The binder covered a surface of the pyrroloquinoline quinone biosynthesis chaperone PqqD, from Burkholderiales, where helices present a hydrophobic patch bordered by charged residues and a nearby strand. All structures and effects described here were obtained by computation, with none measured experimentally.

Target sequence: MNSLPKKPVLNRSFRMQWEEVQKCHVLLYPEGMIRLNTSAAEILKCCDGKTSVDDIVGTLEAKFNTTDLREDIEAMLNHAHRENWIA

Starting minibinder, 92 residues: SEDIEELIRLLKRLIRKFRRRDPEFARALKRALRKVMKEEGLSFSEGDFEEDEDEITEEDLEDLERIEEIPERLPPKYPFYFSPLVIRLRKR

Predicted starting complex, target first:
């Protein structure tokens, strides 16, 4: 089982912003950028250091009117954690 | 439908392009493809994805844009409309 942070937060080395030319959100960091689709950006917007993973899942399932997002959300958060995008 | 057929083609193509270059992204694309194929009653095979290590082209960038747009046009019953995807696009 992965050791996902209980209340994930975007590391300060990364800044999320909208890219008008690309029409998508990106994470900016000193060596480059990472393109995010809408779903990934929504997850990372919830990573404020104050919201548990369970609450992130519940919030997004309510926002998108569905009940099966946990696997996708946890996979994204685990990837982001391995890459040190979140803590 | 034409949107679904295009989505399947794009997902397969991008999986091949990114399998080695970005394995986590390729796995996310496979989850999306599996969901779409299940909804359409189609069989999904892990062995269909030969590697494509050619450089990222303008067509690939257009394909990435299209797979963002198609879910907005599909009925809500398609489970892949919330599929988190991330791609490292920097040269370093």
């Amino acid at each position: 089982m992965n050791s996902l942070p209980k209340k994930p937060v975007l590391n300060r080395s990364f800044r999320m912003q909208w890219e008008e030319v690309q029409k998508c959100h990106v994470l900016l960091y000193p060596e480059g950028m990472i393109r995010l689709n809408t779903s990934a950006a929504e997850i990372l917007k919830c990573c404020d250091g104050k919201t548990s993973v369970d609450d992130i899942v519940g919030t997004l399932e309510a926002k998108f009117n569905t009940t099966d997002l946990r696997e996708d959300i946890e996979a994204m958060l685990n990837h982001a954690h391995r890459e040190n995008w979140i803590a | 439908s034409e949107d679904i057929e295009e989505l399947i083609r794009l997902l397969k193509r991008l999986i091949r392009k990114f399998r080695r270059r970005d394995p986590e992204f390729a796995r996310a694309l496979k989850r999306a493809l599996r969901k779409v194929m299940k909804e359409e009653g189609l069989s999904f095979s892990e062995g269909d994805f030969e590697e494509d290590e050619d450089e990222i082209t303008e067509e690939d960038l257009e394909d990435l844009e299209r797979i963002e747009e198609i879910p907005e046009r599909l009925p809500p019953k398609y489970p892949f409309y919330f599929s988190p995807l991330v791609i490292r696009l920097r040269k370093r």

In the starting model, binder F82 lay against target S39, I43 and I73, binder P84 against target M76, and binder E68 against target N37. The second helix supplied salt bridges, from E24 to target R82 and from R31 and K35 to target D72. Each mutant was built on the current lead, initially this design, and compared with it. Residues belong to the binder unless attributed to the target.

The first mutant combined E24K, R31N and L85A. E24 and R31 had paired with target R82 and D72, while the loop residue L85 had grazed target R35, L36, N37 and A40. Predicted affinity fell sharply, and no reliable bound arrangement emerged. Removing two salt bridges, one by charge reversal, was a plausible cause, although the three effects could not be separated.

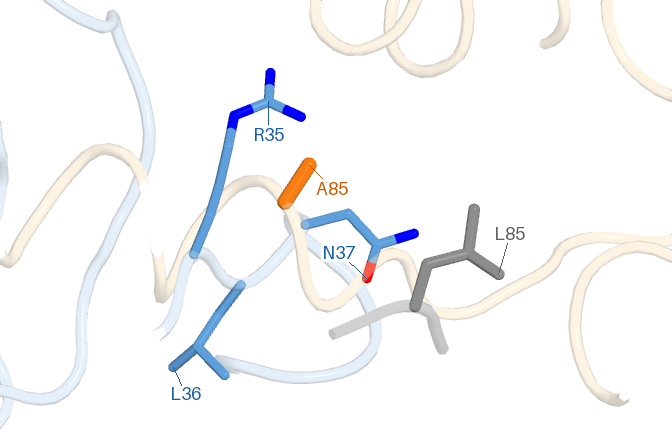
L85A overlaid on the earlier pose near target R35, L36 and N37, with the old side chain gray, the new one orange and target residues blue. In every panel, a dashed line is a polar contact in that particular model; the description keeps to bonds found in a majority of the models.

L64D replaced a leucine in the third helix that had no persistent contact with the target. A large fall in predicted affinity followed, and the binder could not be placed with confidence. Direct contacts did not explain this; aspartate, charged and poor at forming helices, may have disturbed the binder's own fold.

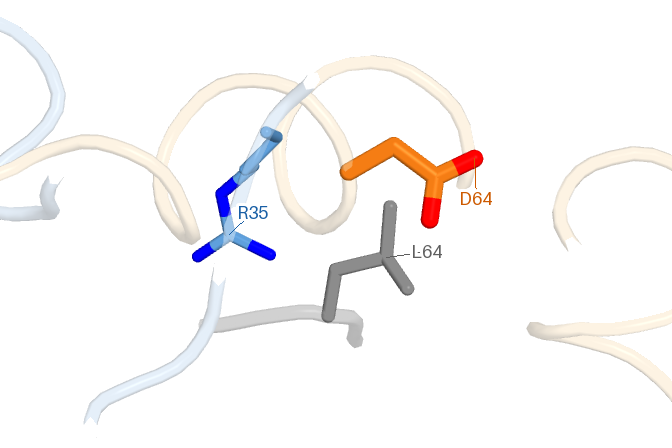
L64D overlaid on the earlier pose, with target R35.

L64E was made together with two loop changes, V86I and R90F. L64 had no steady partner on the target, V86 had brushed target R35 and L36, and R90 had just reached target Y29 and E31. Predicted affinity dropped steeply, leaving the complex poorly defined. Both acidic replacements of L64 were consistent with a structural role for leucine, but here the loop changes could also have been responsible.

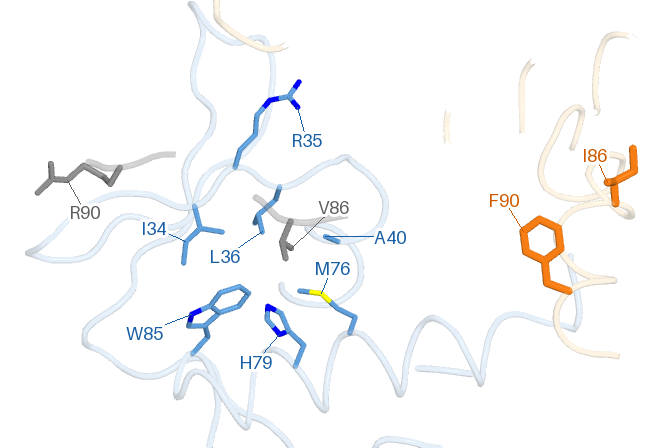
R90F and V86I overlaid on the earlier pose, with target residues including I34, R35, L36 and W85.

In the fourth helix, Y81G removed a ring that had only skimmed target S39. Predicted affinity fell far below that of the current lead, and no dependable pose was found. So marginal a contact seemed insufficient as an explanation. Glycine may instead have loosened the helix that presented F82 to the target.

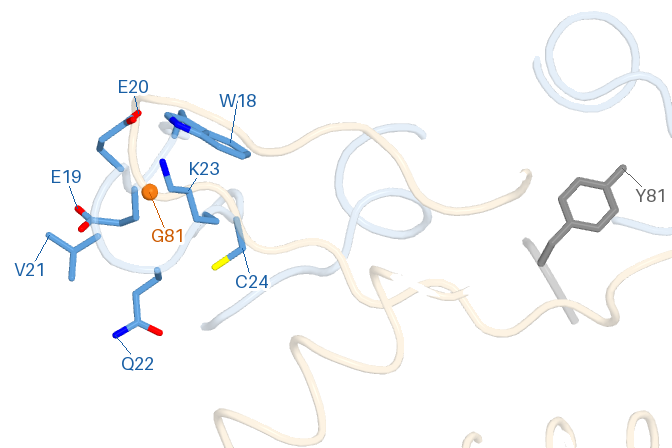
Y81G overlaid on the earlier pose, with target residues W18 through C24.

The next mutant carried P79K, S83A and V86T. In the fourth helix, P79 had lacked a stable contact and S83 had made a backbone hydrogen bond to target N37; V86 had lightly touched target R35 and L36. Predicted affinity rose greatly, and this mutant became the current lead. K79 formed a backbone hydrogen bond to target S39, A83 settled against target S39 and M76, and T86 met target L36 and W85. Elsewhere, F80 reached target D72 and F82 gained a backbone bond to target N37, although E24 approached the like-charged target E83. Replacing proline frees a backbone amide, and alanine suits a close fit against methionine, so the segment may have seated better. No single change could be credited.

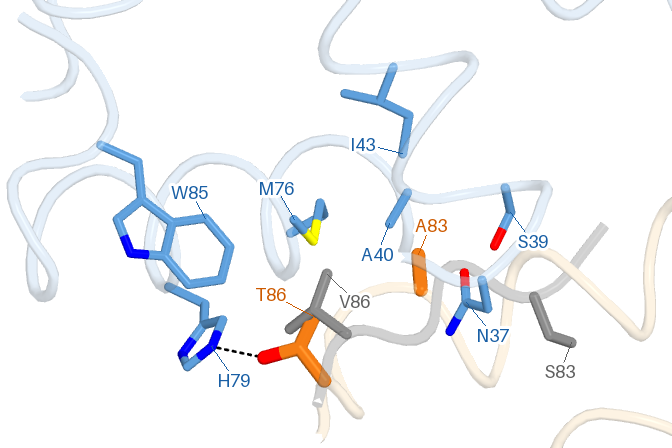
V86T and S83A, with target residues including S39, M76, H79 and W85.

F80I altered a phenylalanine that now rested among target S39, I43, F64, L69, D72 and I73. The result was a steep fall in predicted affinity, with no trustworthy placement of the binder. Isoleucine is also hydrophobic, but its shorter, branched side chain probably could not fill the space occupied by the ring.

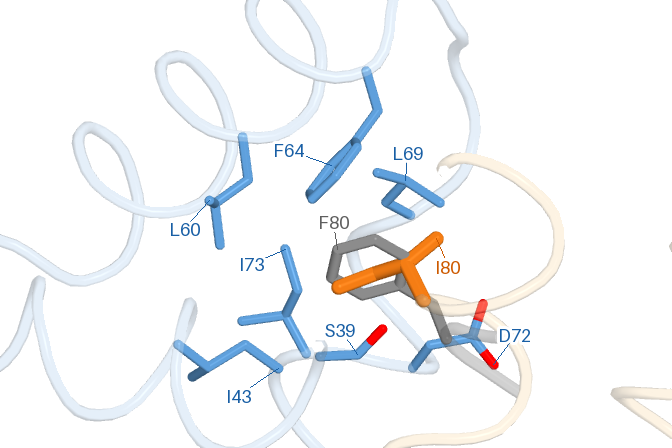
F80I, with target residues including I43, F64, L69 and I73.

E24K, F80M and L89M were introduced together. E24 had paired with target R82 while lying near target E83, and F80 had occupied the hydrophobic patch. The strand residue L89 had lain against target M33 and R35, sharing a backbone hydrogen bond with the former. Predicted affinity fell markedly. The binder shifted, K24 and M89 held no steady contacts, and M80 missed target D72 and I73. The contacts of K35 with target E71, F82 with target N37 and P84 with target M76 also disappeared. New contacts with target T38, D68 and L69 apparently did not compensate.

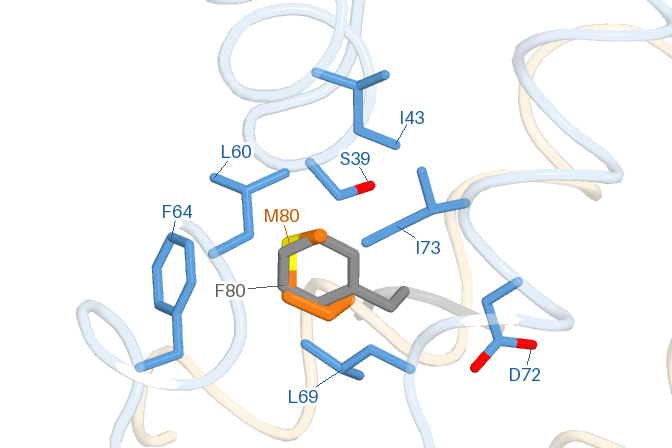
F80M in the triple mutant, with target residues including I43, F64, D72 and I73.

F80M was then made alone, replacing the ring that spanned the patch from target F64 to target I73. This sufficed for a large fall in predicted affinity. Methionine retained target S39, I43, F64 and L69 but again lost target D72 and I73, and the salt bridges from R31 to target D72 and K35 to target E71 broke. Together with F80I, this suggested that the site needed the breadth of the ring as well as hydrophobicity.

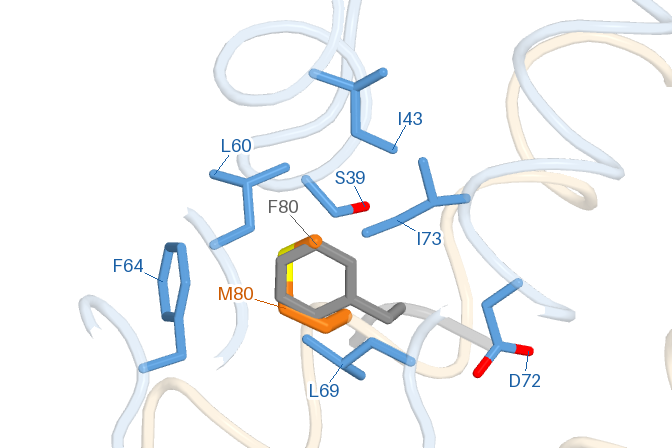
F80M alone, with target residues including I43, F64, D72 and I73.

E65D shortened an acidic side chain in the third helix that had made glancing contact with target R35. Predicted affinity was essentially unchanged, and the change was not retained. D65 formed a salt bridge with that arginine, but such pairs may yield little where water competes for both charges.

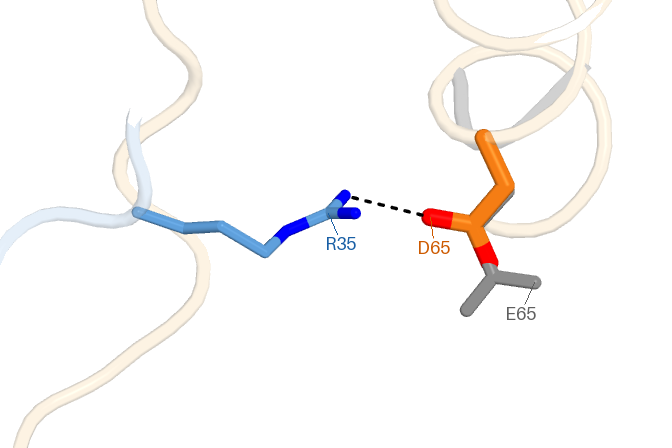
E65D, with target R35.

One turn along the helix, E68Y replaced a glutamate that formed a salt bridge with target R35 in the current lead. Predicted affinity rose, and the mutant was carried forward. Y68 lay against target R35 and N37 and hydrogen-bonded to the arginine's backbone, while R88 gained a hydrogen bond to target Y29. A broad ring with a polar tip appeared to suit this stretch better than a charge pair did.

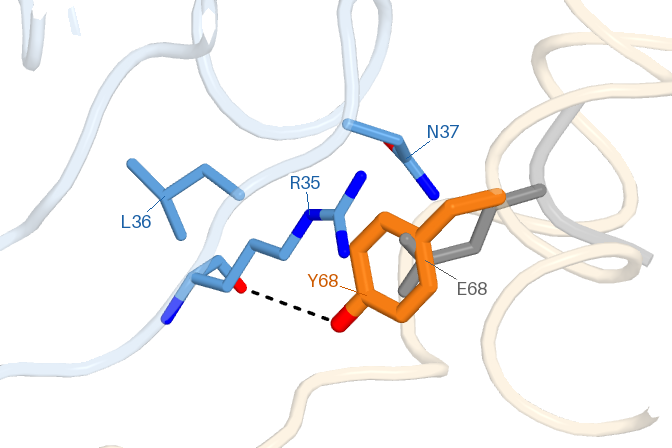
E68Y, with target R35, L36 and N37.

L85Y enlarged a loop residue that had only grazed target N37. Predicted affinity fell substantially. The tyrosine made the same faint contact, but F80 lost target D72, and Y68 exchanged its bond to the backbone of target R35 for contacts with target L36. The added bulk may have acted indirectly, by displacing these residues.

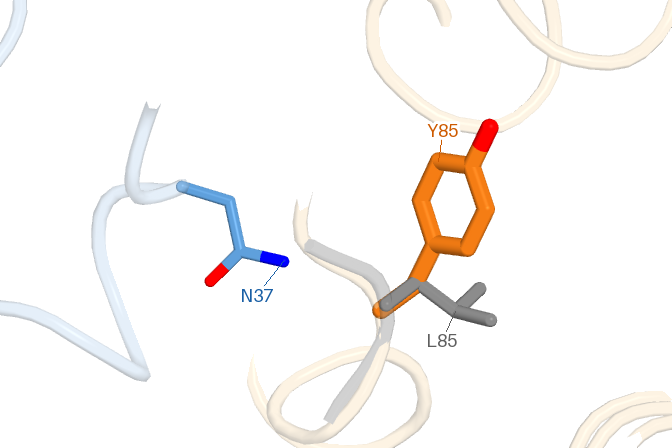
L85Y, with target N37.

R31Y replaced an arginine that had formed salt bridges with target E71 and D72 and a hydrogen bond to the former's backbone. Predicted affinity held about level, so the current lead was kept. Y31 rested on target E71, D72 and A75 and hydrogen-bonded to both acidic residues, while Y68 lost some contacts. The new packing and hydrogen bonds probably offset the losses.

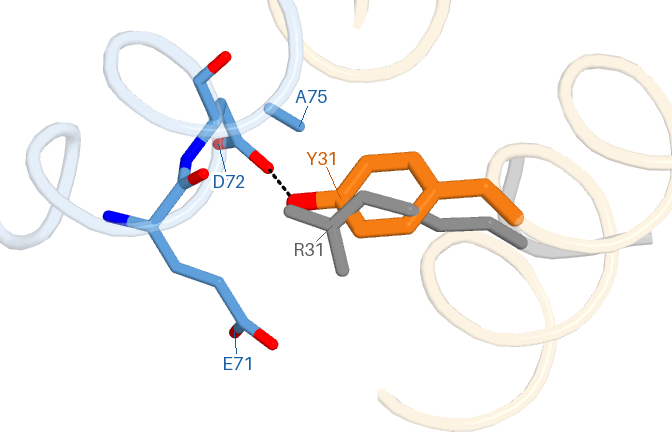
R31Y, with target E71, D72 and A75.

T86Y changed a threonine that by now nestled against target I34 and W85 and hydrogen-bonded to target H79. A fall in predicted affinity resulted. Tyrosine touched all three residues but lacked the hydrogen bond, suggesting that the compact threonine placed its hydroxyl more suitably for the histidine.

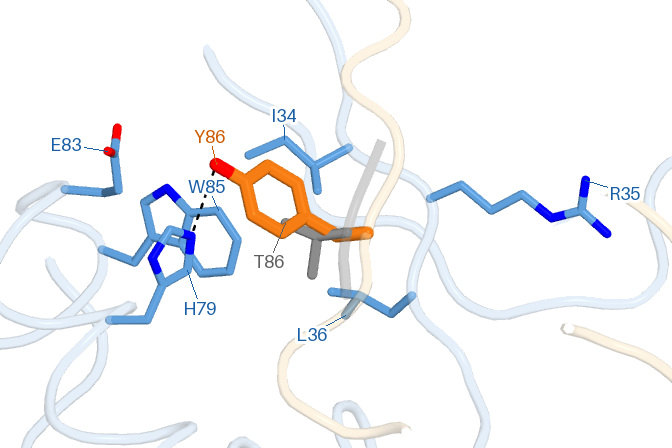
T86Y, with target residues including I34, H79 and W85.

L85I exchanged the leucine at the fringe of target N37 for its isomer. Predicted affinity rose, making this the current lead. I85 itself had no lasting target contact, yet Y68 gained packing against target L36, A83 reached target A40, and K79 added a backbone hydrogen bond to target N37. Branching close to the backbone may have favored a loop shape that seated these residues better than leucine or tyrosine allowed.

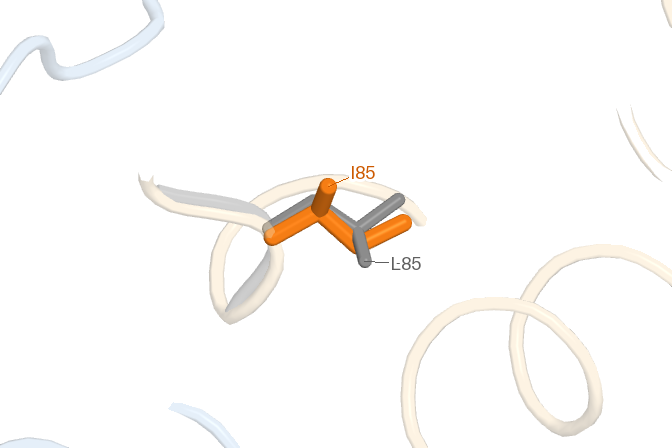
L85I, with no target residue near enough to be drawn.

In the second helix, K35Y replaced a lysine that had bridged target E71 and D72. Predicted affinity fell heavily, and the bound position became uncertain. Loss of the salt bridges probably contributed, and the rigid ring may also have been difficult to accommodate.

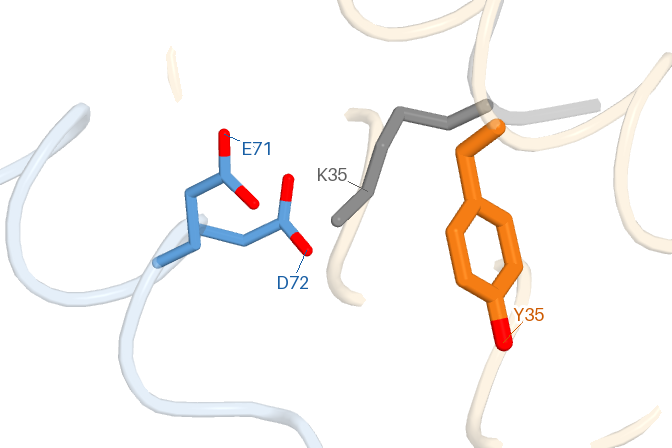
K35Y, with target E71 and D72.

L89M was made by itself at the strand position that contacted target M33 and R35. There was no appreciable difference in predicted affinity, and leucine was retained. Methionine preserved both contacts and the backbone hydrogen bond with target M33, as might be expected where pairing depends largely on the main chain.

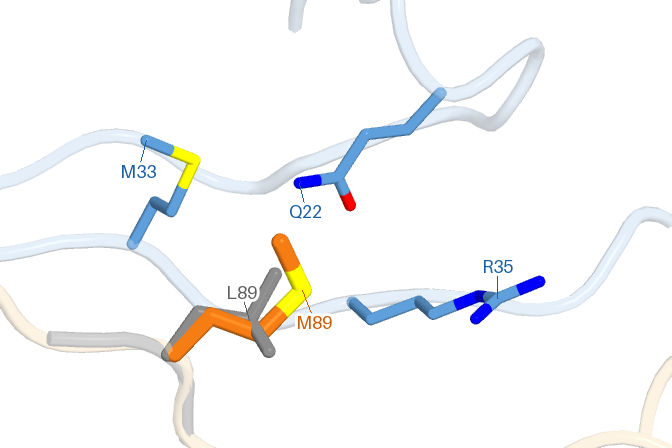
L89M, with target Q22, M33 and R35.

R31K exchanged one basic residue for another. In the current lead, the arginine had paired with target D72, lain against it and target A75, and hydrogen-bonded to the backbone of target E71. With lysine, predicted affinity fell. K31 made only a salt bridge to target E71, and F80 lost contact with target D72. Since neutral tyrosine had been tolerated, packing and hydrogen bonding seemed to matter more here than charge alone.

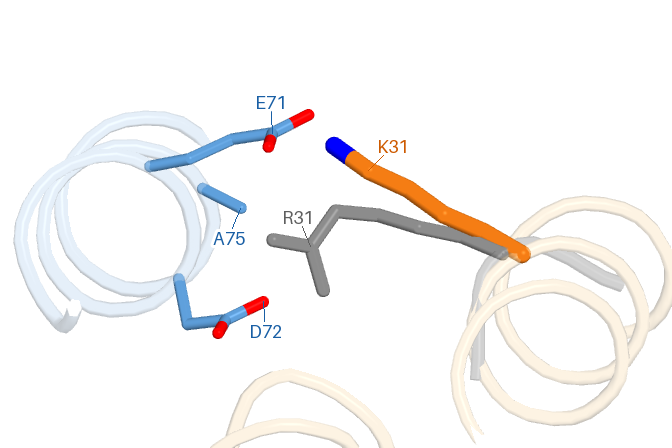
R31K, with target E71, D72 and A75.

Y68E restored the original glutamate in place of a tyrosine that had covered target R35, L36 and N37 and bonded to the arginine's backbone. The fall in predicted affinity was large. The salt bridge to target R35 returned, but K79 lost its bond to target N37, Y81 left target D72 and T86 left target I34. The ring therefore seemed to support the interface beyond its immediate contacts.

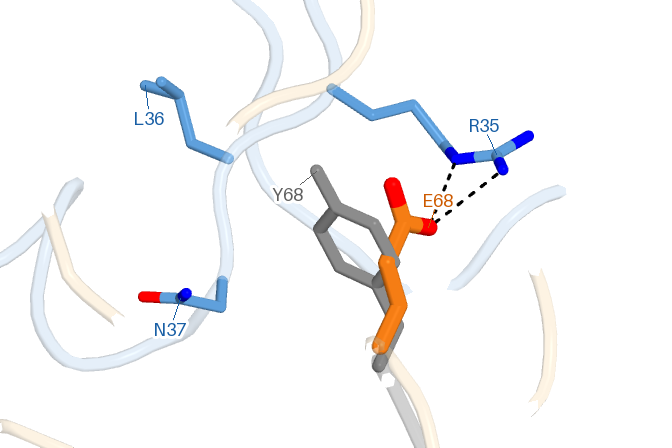
Y68E, with target R35, L36 and N37.

K35D reversed the charge of the lysine paired with target E71 and D72. Predicted affinity fell. D35 sat near the like-charged target D72, against which R31 and F80 no longer packed, and K79 lost its bond to target N37. Both replacements of K35 pointed to a preference for positive charge, although the contacts did not explain why aspartate cost less than tyrosine.

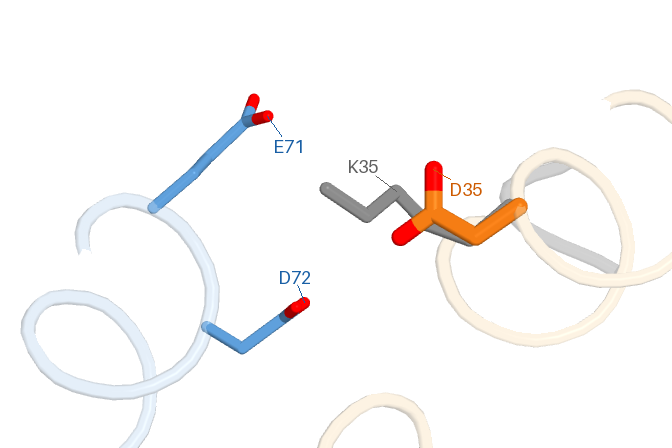
K35D, with target E71 and D72.

The best design overall was the lead established by L85I, which also carried E68Y, P79K, S83A and V86T. Its predicted affinity was far above that of the starting design, and its interface was modelled with confidence.

Final sequence: SEDIEELIRLLKRLIRKFRRRDPEFARALKRALRKVMKEEGLSFSEGDFEEDEDEITEEDLEDLERIYEIPERLPPKYKFYFAPITIRLRKR

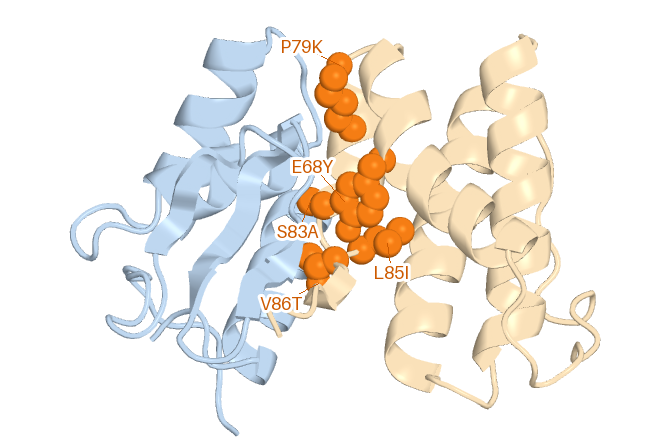
The final complex, with the target pale blue, the binder pale orange and side chains that differ from the start as orange spheres.

The predictions favored a binder with phenylalanine at position 80, covering target I43, F64, L69 and I73, and tyrosine at 68, lying along target R35 to N37. Around these, they favored isoleucine at 85 and a small hydrogen-bonding threonine at 86 facing target H79; K79 and A83 were supported only as a group with that threonine. The acidic target pair E71 and D72 was best matched by lysine at 35 and by a residue at 31 able both to pack and to hydrogen-bond, either arginine or tyrosine. I87 and L89 paired through their backbones with target R35 and M33, with methionine also tolerated at 89. The models disfavored isoleucine or methionine at 80, glutamate at 68, tyrosine at 85 or 86, lysine at 31 and loss of the positive charge at 35. They also argued against an acid at 64 or glycine at 81, positions that had little contact with the target when changed but may have maintained the binder's shape.